Client: The target is guanosine-3',5'-bis(diphosphate) 3'-pyrophosphohydrolase MESH1 from Microbotryomycetes.

Target sequence: MSLTADLPLTPITTDPSLTFQLLSTAHFAAVAHSQQRRKSPSSPAYVQHPLHVAALLASPASSLHPNPPVEVLQAAMLHDVIEDTETTVQELRERFGDVVTNIVLECSDDKSLSKEARKQAQIDHSPHKSDEAKHVKLADKLSNLTDLMSAKGRPAGWSVQRIQEYFVWSKRVTDSCKHVNPGLGEKLDEIYRSGTFELGGKTYKCHPDCE

Starting nanobody sequence: QVQLVESGGGLVQAGGSLRLSCAASGRTSTILAMGWFRQAQGKEREFVATIIRDSGKTYYTNSVKGRFTISRDDATNTVYLQMNSLKPEDTAIYYCAARVVSGGPRLGQAEYYAYWGQGTQVTVSS

Predicted structure:
């Protein structure tokens, strides 16, 4: 069937291989995360998070729009597969190559460290990450902060203090990354300056110390 | 893009010493650990030693403990492997490698190293 001017559908006009690369990456991530759920009350499939991260990077809010590098989108979709699944680094290199895999590794925590040490390491290492990993980090935090702002997306049982501590920590991580993506940086700054959430019938500032 | 360049390999008699150097250039701020692997003819590449940038903590494969010392010059992004009491079994191509994820488990797994040098030959004669 010919894809001509009479079609009611919009043909993709980019490099023909990009559609397959993106869709096959999303499928790989979905398979890898198939046994995982998000912690919000409805327990949705975990893979919705890395897909949302990639969508944010491609969105009009992102400074990468309209032409985000395919490797950045692939790394966003895969950024938790080493950390949270049985996917090996060797498998990732064989299927996606070294560029994508090295970005994913930059986004992966050292699980041998305590939770507090891992959080501090993210703060300490963020200024030194590649531009590509900084993009992914910004979108990752924006996705998680957006979830925390609503009862639907928020993990069950978190206190106001725990929620606010997450925003404080997230700002410390993202502040050194914002220069690579001013669009997403501004979205994050809006949340830090003036974002609010509701819990128990009361409204709270997301970041208690920002103006 | 990080480039790693090794130097200091060569021929040495058993019991002797060599010092390998690895200079990193390019986007070196992404490097969180550097280390050495080696590959003897007909064998798989094996872990030798790694040093973690932030903590300075060092790790060694058992067969080189007490004989090899890894160190780092932060100012020049150069890592050294001091090899003492060399044995014919240490004969191999030695590769410098760099990680963009910090320490912990899997320091001996080559696939976790993002950048590699071309290798330098060390030959220990009996």
């Amino acid at each position: 069937m010919s894809l001509t001017a009479d079609l009611p559908l919009t043909p993709i006009t980019t490099d023909p291989s990009l559609t397959f690369q993106l869709l096959s990456t999303a499928h790989f991530a979905a398979v890898a995360h198939s046994q995982q759920r998000r912690k919000s009350p409805s327990s949705p499939a975990y893979v919705q998070h890395p897909l949302h991260v990639a969508a944010l990077l491609a969105s009009p809010a992102s400074s990468l729009h309209p032409n985000p590098p395919v490797e950045v989108l692939q790394a966003a979709m895969l950024h938790d597969v080493i950390e949270d699944t049985e996917t090996t680094v060797q498998e990732l290199r064989e299927r996606f190559g070294d560029v994508v895999t090295n970005i994913v590794l930059e986004c992966s925590d050292d699980k041998s460290l305590s939770k507090e040490a891992r959080k501090q390491a993210q703060i300490d290492h963020s200024p030194h990450k590649s531009d590509e990993a900084k993009h992914v980090k910004l979108a990752d935090k924006l996705s998680n902060l957006t979830d925390l702002m609503s009862a639907k997306g928020r993990p069950a049982g978190w206190s106001v203090q725990r929620i606010q501590e997450y925003f404080v920590w997230s700002k410390r991580v993202t502040d050194s990354c914002k220069h690579v993506n001013p669009g997403l940086g501004e979205k994050l700054d809006e949340i830090y300056r003036s974002g609010t959430f509701e819990l128990g019938g009361k409204t709270y500032k997301c970041h208690p110390d920002c103006e | 893009q990080v480039q790693l360049v090794e130097s200091g390999g060569g021929l040495v008699q058993a019991g002797g010493s060599l010092r390998l150097s690895c200079a990193a250039s390019g986007r070196t701020s992404t490097i969180l650990a550097m280390g050495w692997f080696r590959q003897a003819q007909g064998k798989e590449r094996e872990f030798v030693a790694t040093i973690i940038r932030d903590s300075g903590k060092t790790y060694y494969t058992n067969s080189v403990k007490g004989r090899f010392t890894i160190s780092r010059d932060d100012a020049t992004n150069t890592v050294y492997l001091q090899m003492n009491s060399l044995k014919p079994e240490d004969t191999a191509i030695y590769y410098c490698a760099a990680r963009v994820v910090s320490g912990g488990p899997r320091l001996g797994q080559a696939e976790y190293y993002a950048y590699w040098g071309q290798g330098t030959q060390v030959t220990v004669s009996s």

Consultant: Every structure and every effect on binding described here comes from computation, not experiment.

Client: Could p.Glu111Pro give the binder a tighter hold on the target?

Consultant: Yes, a tighter hold is predicted, and this mutant becomes the baseline. In CDR3, Glu111 (numbering is sequential along each chain) rests against target Val89 and makes a backbone hydrogen bond to target Arg93. Proline keeps both and adds contact with target Gln90. Its ring may steady the loop against this helix.

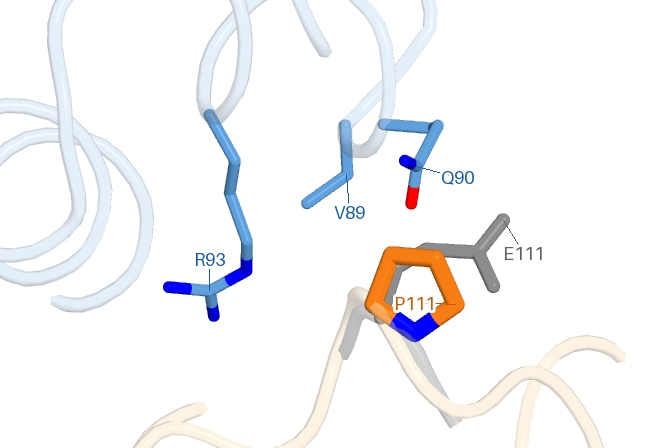
Close-up of p.Glu111Pro, with the old side chain gray, the new one orange, and target Val89, Gln90 and Arg93 blue. The close-ups each come from a single predicted structure, whose polar contacts are dashed; a bond that most other predictions lack is treated as absent in the text.

Client: Does p.Val101Ile reduce the binder's affinity for the target?

Consultant: No, predicted affinity stays about the same, so the baseline keeps valine. This CDR3 side chain trades contact with target Leu105 for target Ser108, apparently an even exchange.

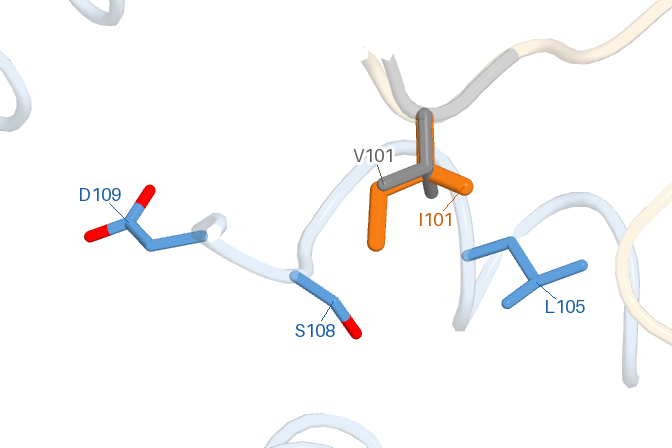
Mutation p.Val101Ile beside target Leu105, Ser108 and Asp109.

Client: Is p.Tyr112Trp a gain-of-affinity mutation?

Consultant: Yes, modelled affinity improves, and tryptophan is carried forward. Tyr112 in CDR3 lies against target Val89 and Leu105. The larger indole also reaches target Ile82, probably covering this hydrophobic patch more fully. Binder Ala114 gains a backbone hydrogen bond to target Asn102 as well.

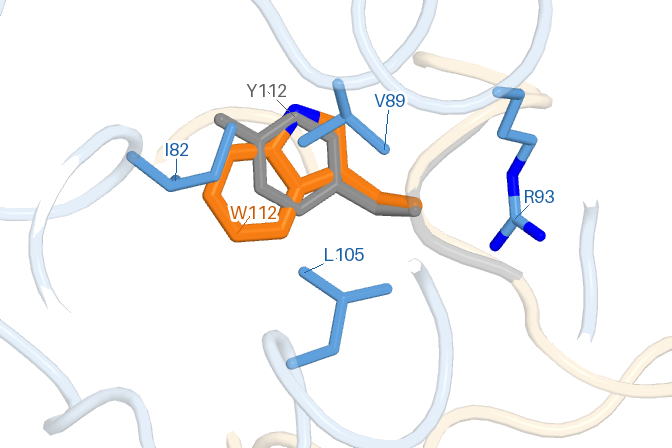
Mutation p.Tyr112Trp with target Ile82, Val89, Arg93 and Leu105.

Client: Could p.Arg27Lys tighten the hold?

Consultant: No, the predicted hold stays similar, and arginine remains. Arg27 in CDR1 touches target Ser130, whereas lysine forms a salt bridge with target Asp131. Salt bridges near solvent often yield little net benefit, which may apply here.

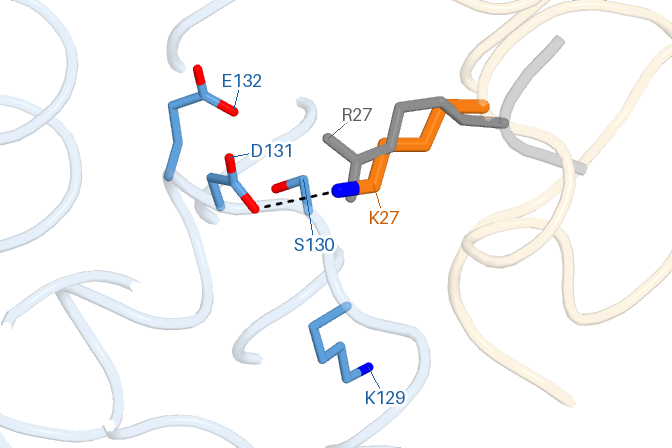
Mutation p.Arg27Lys near target Lys129, Ser130, Asp131 and Glu132.

Client: Do p.Arg27Asn and p.Ala114Gln together reduce affinity?

Consultant: Yes, predicted affinity falls sharply, and neither is kept. In the baseline, binder Arg27 touches target Ser130, while Ala114 in CDR3 sits against target Asn102 and bonds to it through the backbone. The mutant cannot be placed reliably on the target, so its contacts are unknown, and neither mutation can be blamed alone.

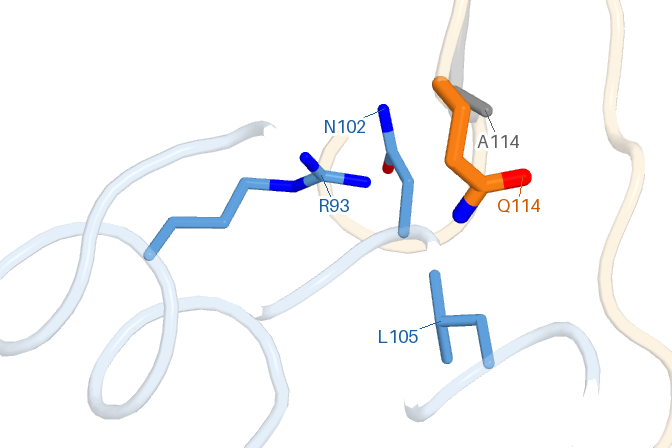
Mutation p.Ala114Gln, overlaid on the baseline pose, with target Arg93, Asn102 and Leu105.

Client: Is the reversion p.Pro111Glu a gain-of-affinity mutation?

Consultant: No, it reduces computed affinity, so proline stays. Both residues contact target Val89 and Gln90 and make the backbone bond to target Arg93. The contacts therefore don't explain the difference, though proline's rigidity might.

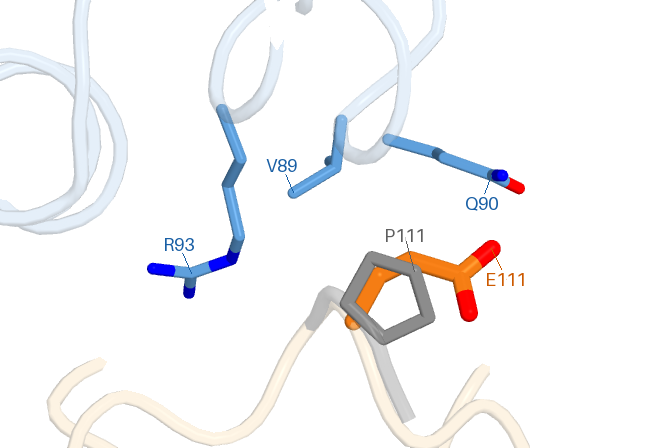
Mutation p.Pro111Glu beside target Val89, Gln90 and Arg93.

Client: Could p.Val100Glu with p.Ser102His give a tighter hold?

Consultant: No, a far looser hold is predicted, and the baseline stands. In CDR3, Val100 nestles against target Leu105 and Glu106, while Ser102 only grazes target Asp110. The mutant has no dependable binding geometry. A carboxylate beside target Glu106 could be repelled, but the histidine's share is unknown.

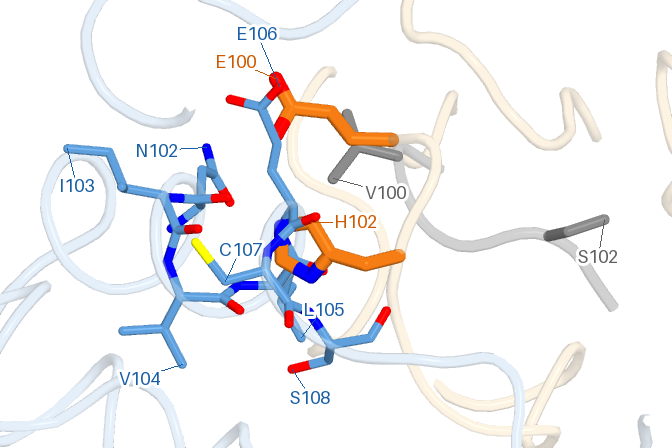
Mutations p.Val100Glu and p.Ser102His, overlaid on the baseline pose, along target Asn102 through Ser108.

Client: Does p.Leu32Gly reduce affinity?

Consultant: Yes, modelled affinity drops steeply, so leucine stays. Leu32 in CDR1 leans on target His125. Glycine makes no lasting target contact, and the backbone bond from binder Ala114 to target Asn102 also disappears. Removing the side chain probably costs a close fit and may loosen the loop.

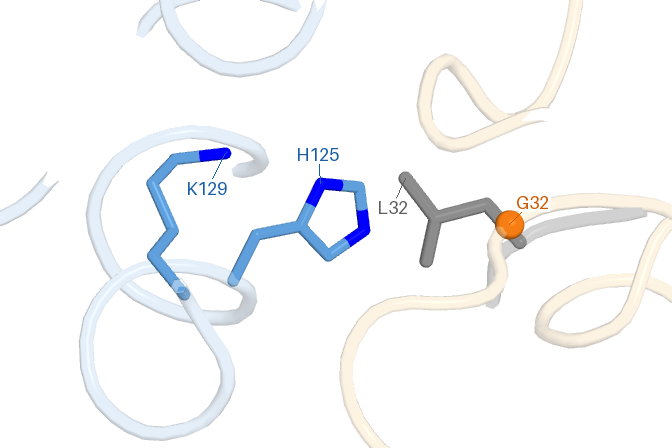
Mutation p.Leu32Gly near target His125 and Lys129.

Client: Is p.Leu32Phe a gain-of-affinity mutation?

Consultant: No, it greatly reduces predicted affinity and is set aside. Phenylalanine fails to keep leucine's contact with target His125. Binder Ser29 and Asp54 lose their hydrogen bonds to target His128 and His125 respectively, and binder Val100 loses contact with target Leu105. The bulky ring seems to disturb the wider interface.

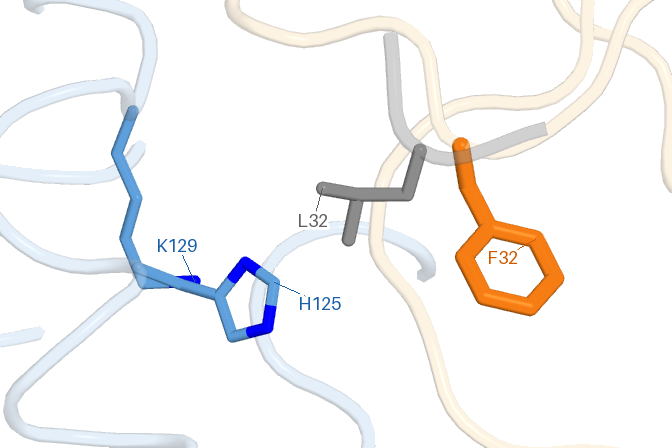
Mutation p.Leu32Phe near target His125 and Lys129.

Client: Could p.Asp54Ser with p.Trp112Tyr strengthen the hold?

Consultant: No, the computed hold is looser, and neither is kept. In CDR2, serine loses aspartate's hydrogen bond to target His125. In CDR3, tyrosine gives up target Ile82, although binder Ser102 gains a hydrogen bond to target Asp110. The earlier comparison at 112 suggests that losing tryptophan contributes, but the effect at 54 is not isolated.

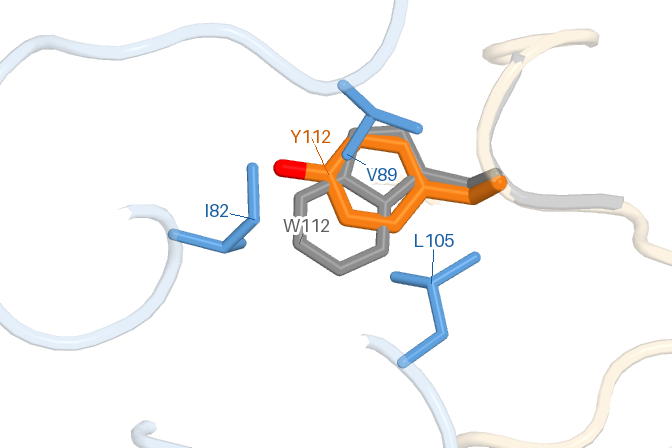
Mutation p.Trp112Tyr with target Ile82, Val89 and Leu105.

Client: Does p.Tyr113Asp lower the binder's affinity?

Consultant: Yes, a large loss is predicted, so tyrosine remains. Tyr113 in CDR3 makes a backbone hydrogen bond to target Arg93, and the mutant has no trustworthy placement. A backbone bond alone doesn't explain the side-chain preference; perhaps the ring supports the loop's shape.

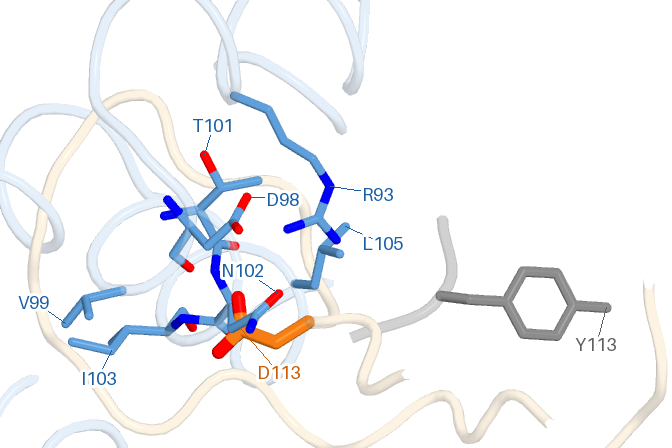
Mutation p.Tyr113Asp, overlaid on the baseline pose, near target Arg93, Asp98 and Asn102.

Client: Are p.Val101Leu and p.Pro111Arg a gain-of-affinity pair?

Consultant: No, expected affinity is much lower, and both are dropped. Baseline Val101 touches target Leu105, while binder Pro111 meets target Val89, Gln90 and Arg93. No convincing arrangement emerges for the mutant. Arginine would sacrifice rigidity and bring positive charge near target Arg93, but the leucine could also matter.

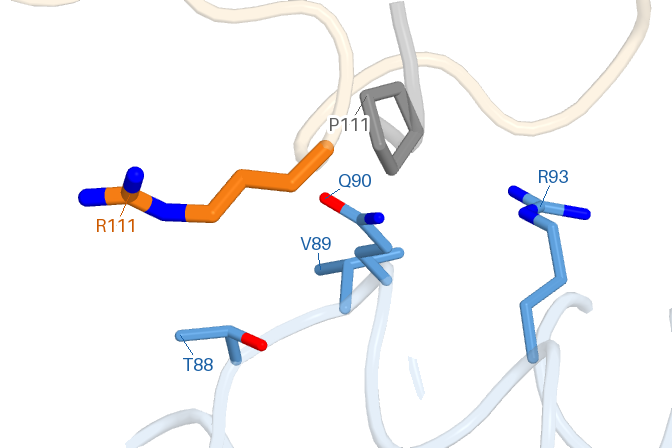
Mutation p.Pro111Arg with target Thr88, Val89, Gln90 and Arg93.

Client: Could p.Leu32Ile give a tighter hold?

Consultant: No, the modelled hold is far looser, and the baseline keeps leucine. Isoleucine still touches target His125, so the contacts don't account for the loss. Branching closer to the backbone may suit this CDR1 site poorly.

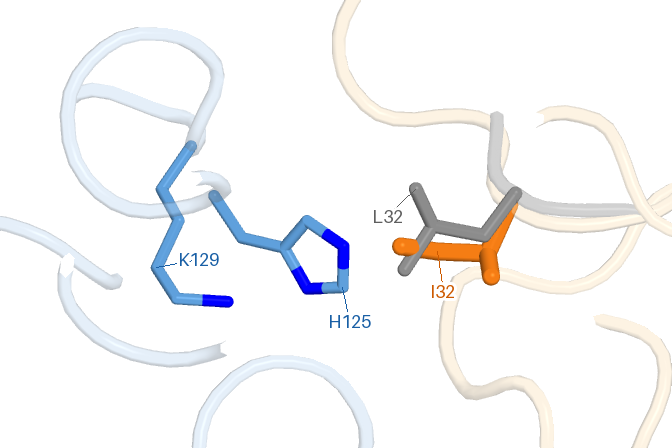
Mutation p.Leu32Ile near target His125 and Lys129.

Client: Do p.Ser29Lys and p.Ala114Val together reduce affinity?

Consultant: No, they raise predicted affinity, and both join the baseline. In CDR1, Lys29 still lies against target His128 but lacks serine's hydrogen bond to its backbone. In CDR3, Val114 keeps contact with target Asn102 without alanine's backbone bond. Binder Val101 now touches target Asp110 and binder Ser102 hydrogen-bonds to it, while binder Thr30 leaves target Lys129. CDR3 may be settling more favorably, though neither mutation can take the credit alone.

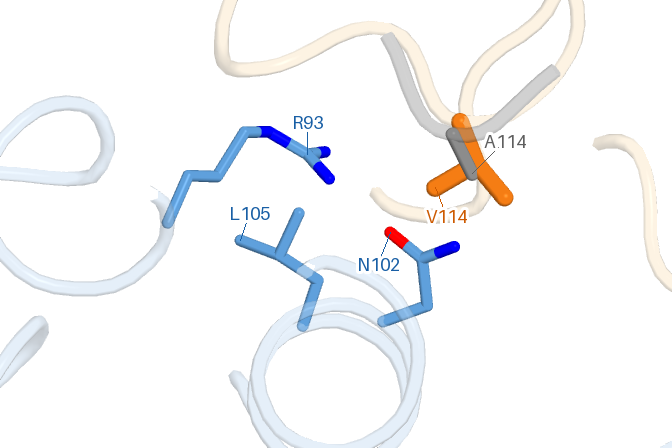
Mutation p.Ala114Val with target Arg93, Asn102 and Leu105.

Client: Is p.Leu32Tyr a gain-of-affinity mutation?

Consultant: No, computed affinity falls heavily, so it is not adopted. Leucine rests on target His125, whereas the tyrosine mutant's position on the target is uncertain. As with phenylalanine, an aromatic ring may be the wrong shape here.

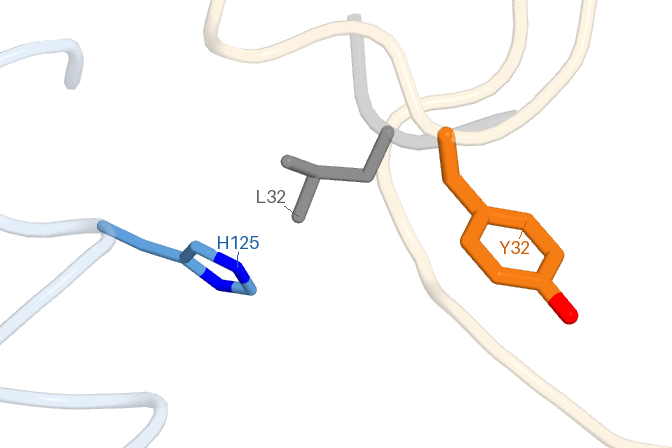
Mutation p.Leu32Tyr beside target His125.

Client: Could p.Val101Phe tighten the binder's hold?

Consultant: No, a looser hold is expected, and valine stays. Valine touches target Asp110, and phenylalanine extends that contact to target Ser108 and Asp109. However, binder Gly104 loses its backbone hydrogen bond to target Asp110. Laying a hydrophobic ring over this polar loop probably fails to repay that loss.

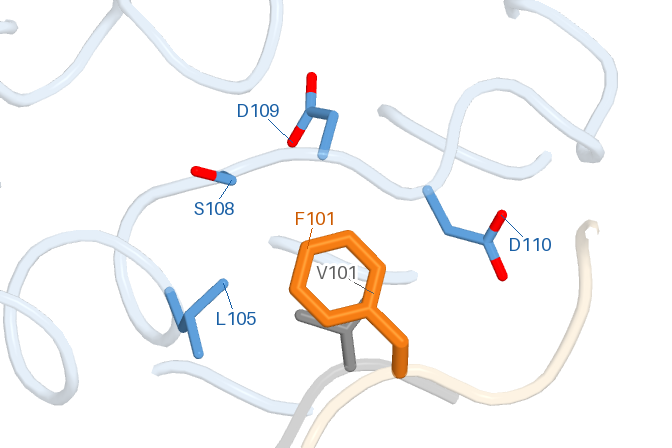
Mutation p.Val101Phe with target Leu105, Ser108, Asp109 and Asp110.

Client: Does p.Leu32Phe reduce affinity on the present baseline?

Consultant: Yes, predicted affinity is again far lower, and leucine is retained. The baseline has leucine against target His125, but this mutant yields no reliable complex. Binder Lys29 and Val114 apparently do nothing to accommodate the ring.

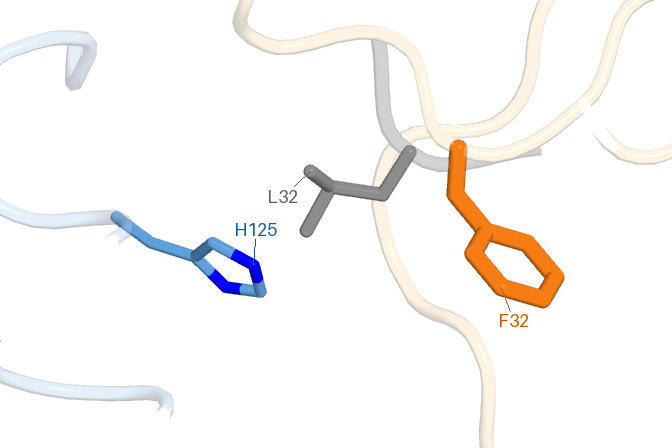
Mutation p.Leu32Phe beside target His125.

Client: Is p.Tyr113Gln a gain-of-affinity mutation?

Consultant: No, it sharply reduces modelled affinity, leaving the baseline unchanged. Tyrosine's backbone bonds to target Arg93, while the mutant's placement is too uncertain to assign contacts. Glutamine is neutral, so charge alone is unlikely to explain the earlier aspartate result. A need for tyrosine's ring would fit both.

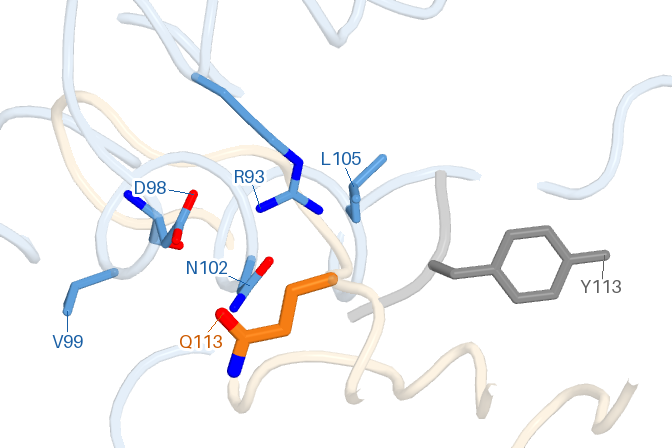
Mutation p.Tyr113Gln, overlaid on the baseline pose, near target Arg93, Asp98 and Asn102.

Client: Which design comes out best overall?

Consultant: The one carrying p.Ser29Lys, p.Glu111Pro, p.Tyr112Trp and p.Ala114Val. It is predicted to bind far better than the starting nanobody, with moderate confidence in the modelled interface.

Its sequence: QVQLVESGGGLVQAGGSLRLSCAASGRTKTILAMGWFRQAQGKEREFVATIIRDSGKTYYTNSVKGRFTISRDDATNTVYLQMNSLKPEDTAIYYCAARVVSGGPRLGQAPWYVYWGQGTQVTVSS

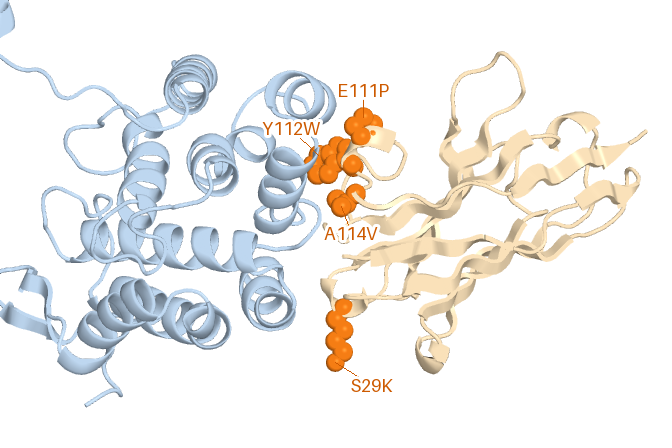
The whole final complex, with the target pale blue, the binder pale orange, and side chains that differ from the start as orange spheres.

Client: What does this target want from a binder?

Consultant: The predictions favor a CDR3 that lays nonpolar side chains on the target's helices: rigid Pro111 against target Val89 and Gln90, and broad Trp112 over target Ile82, Val89 and Leu105. They also favor keeping binder Tyr113, whose backbone bonds to target Arg93, and binder Leu32 against target His125, where even isoleucine fares badly.

Binder Lys29 and Val114 are favored as a pair. Binder Val100, against target Leu105 and Glu106, and binder Asp54, bonded to target His125, look worth keeping, though that evidence comes from double mutants. Near target Asp110, the predictions favor a modest aliphatic residue at binder position 101, leaving binder Ser102 and the backbones of Gly103 and Gly104 free to form hydrogen bonds.

In the binder, they argue against glycine, isoleucine or aromatic rings at 32, phenylalanine at 101, glutamate at 111, and aspartate or glutamine at 113.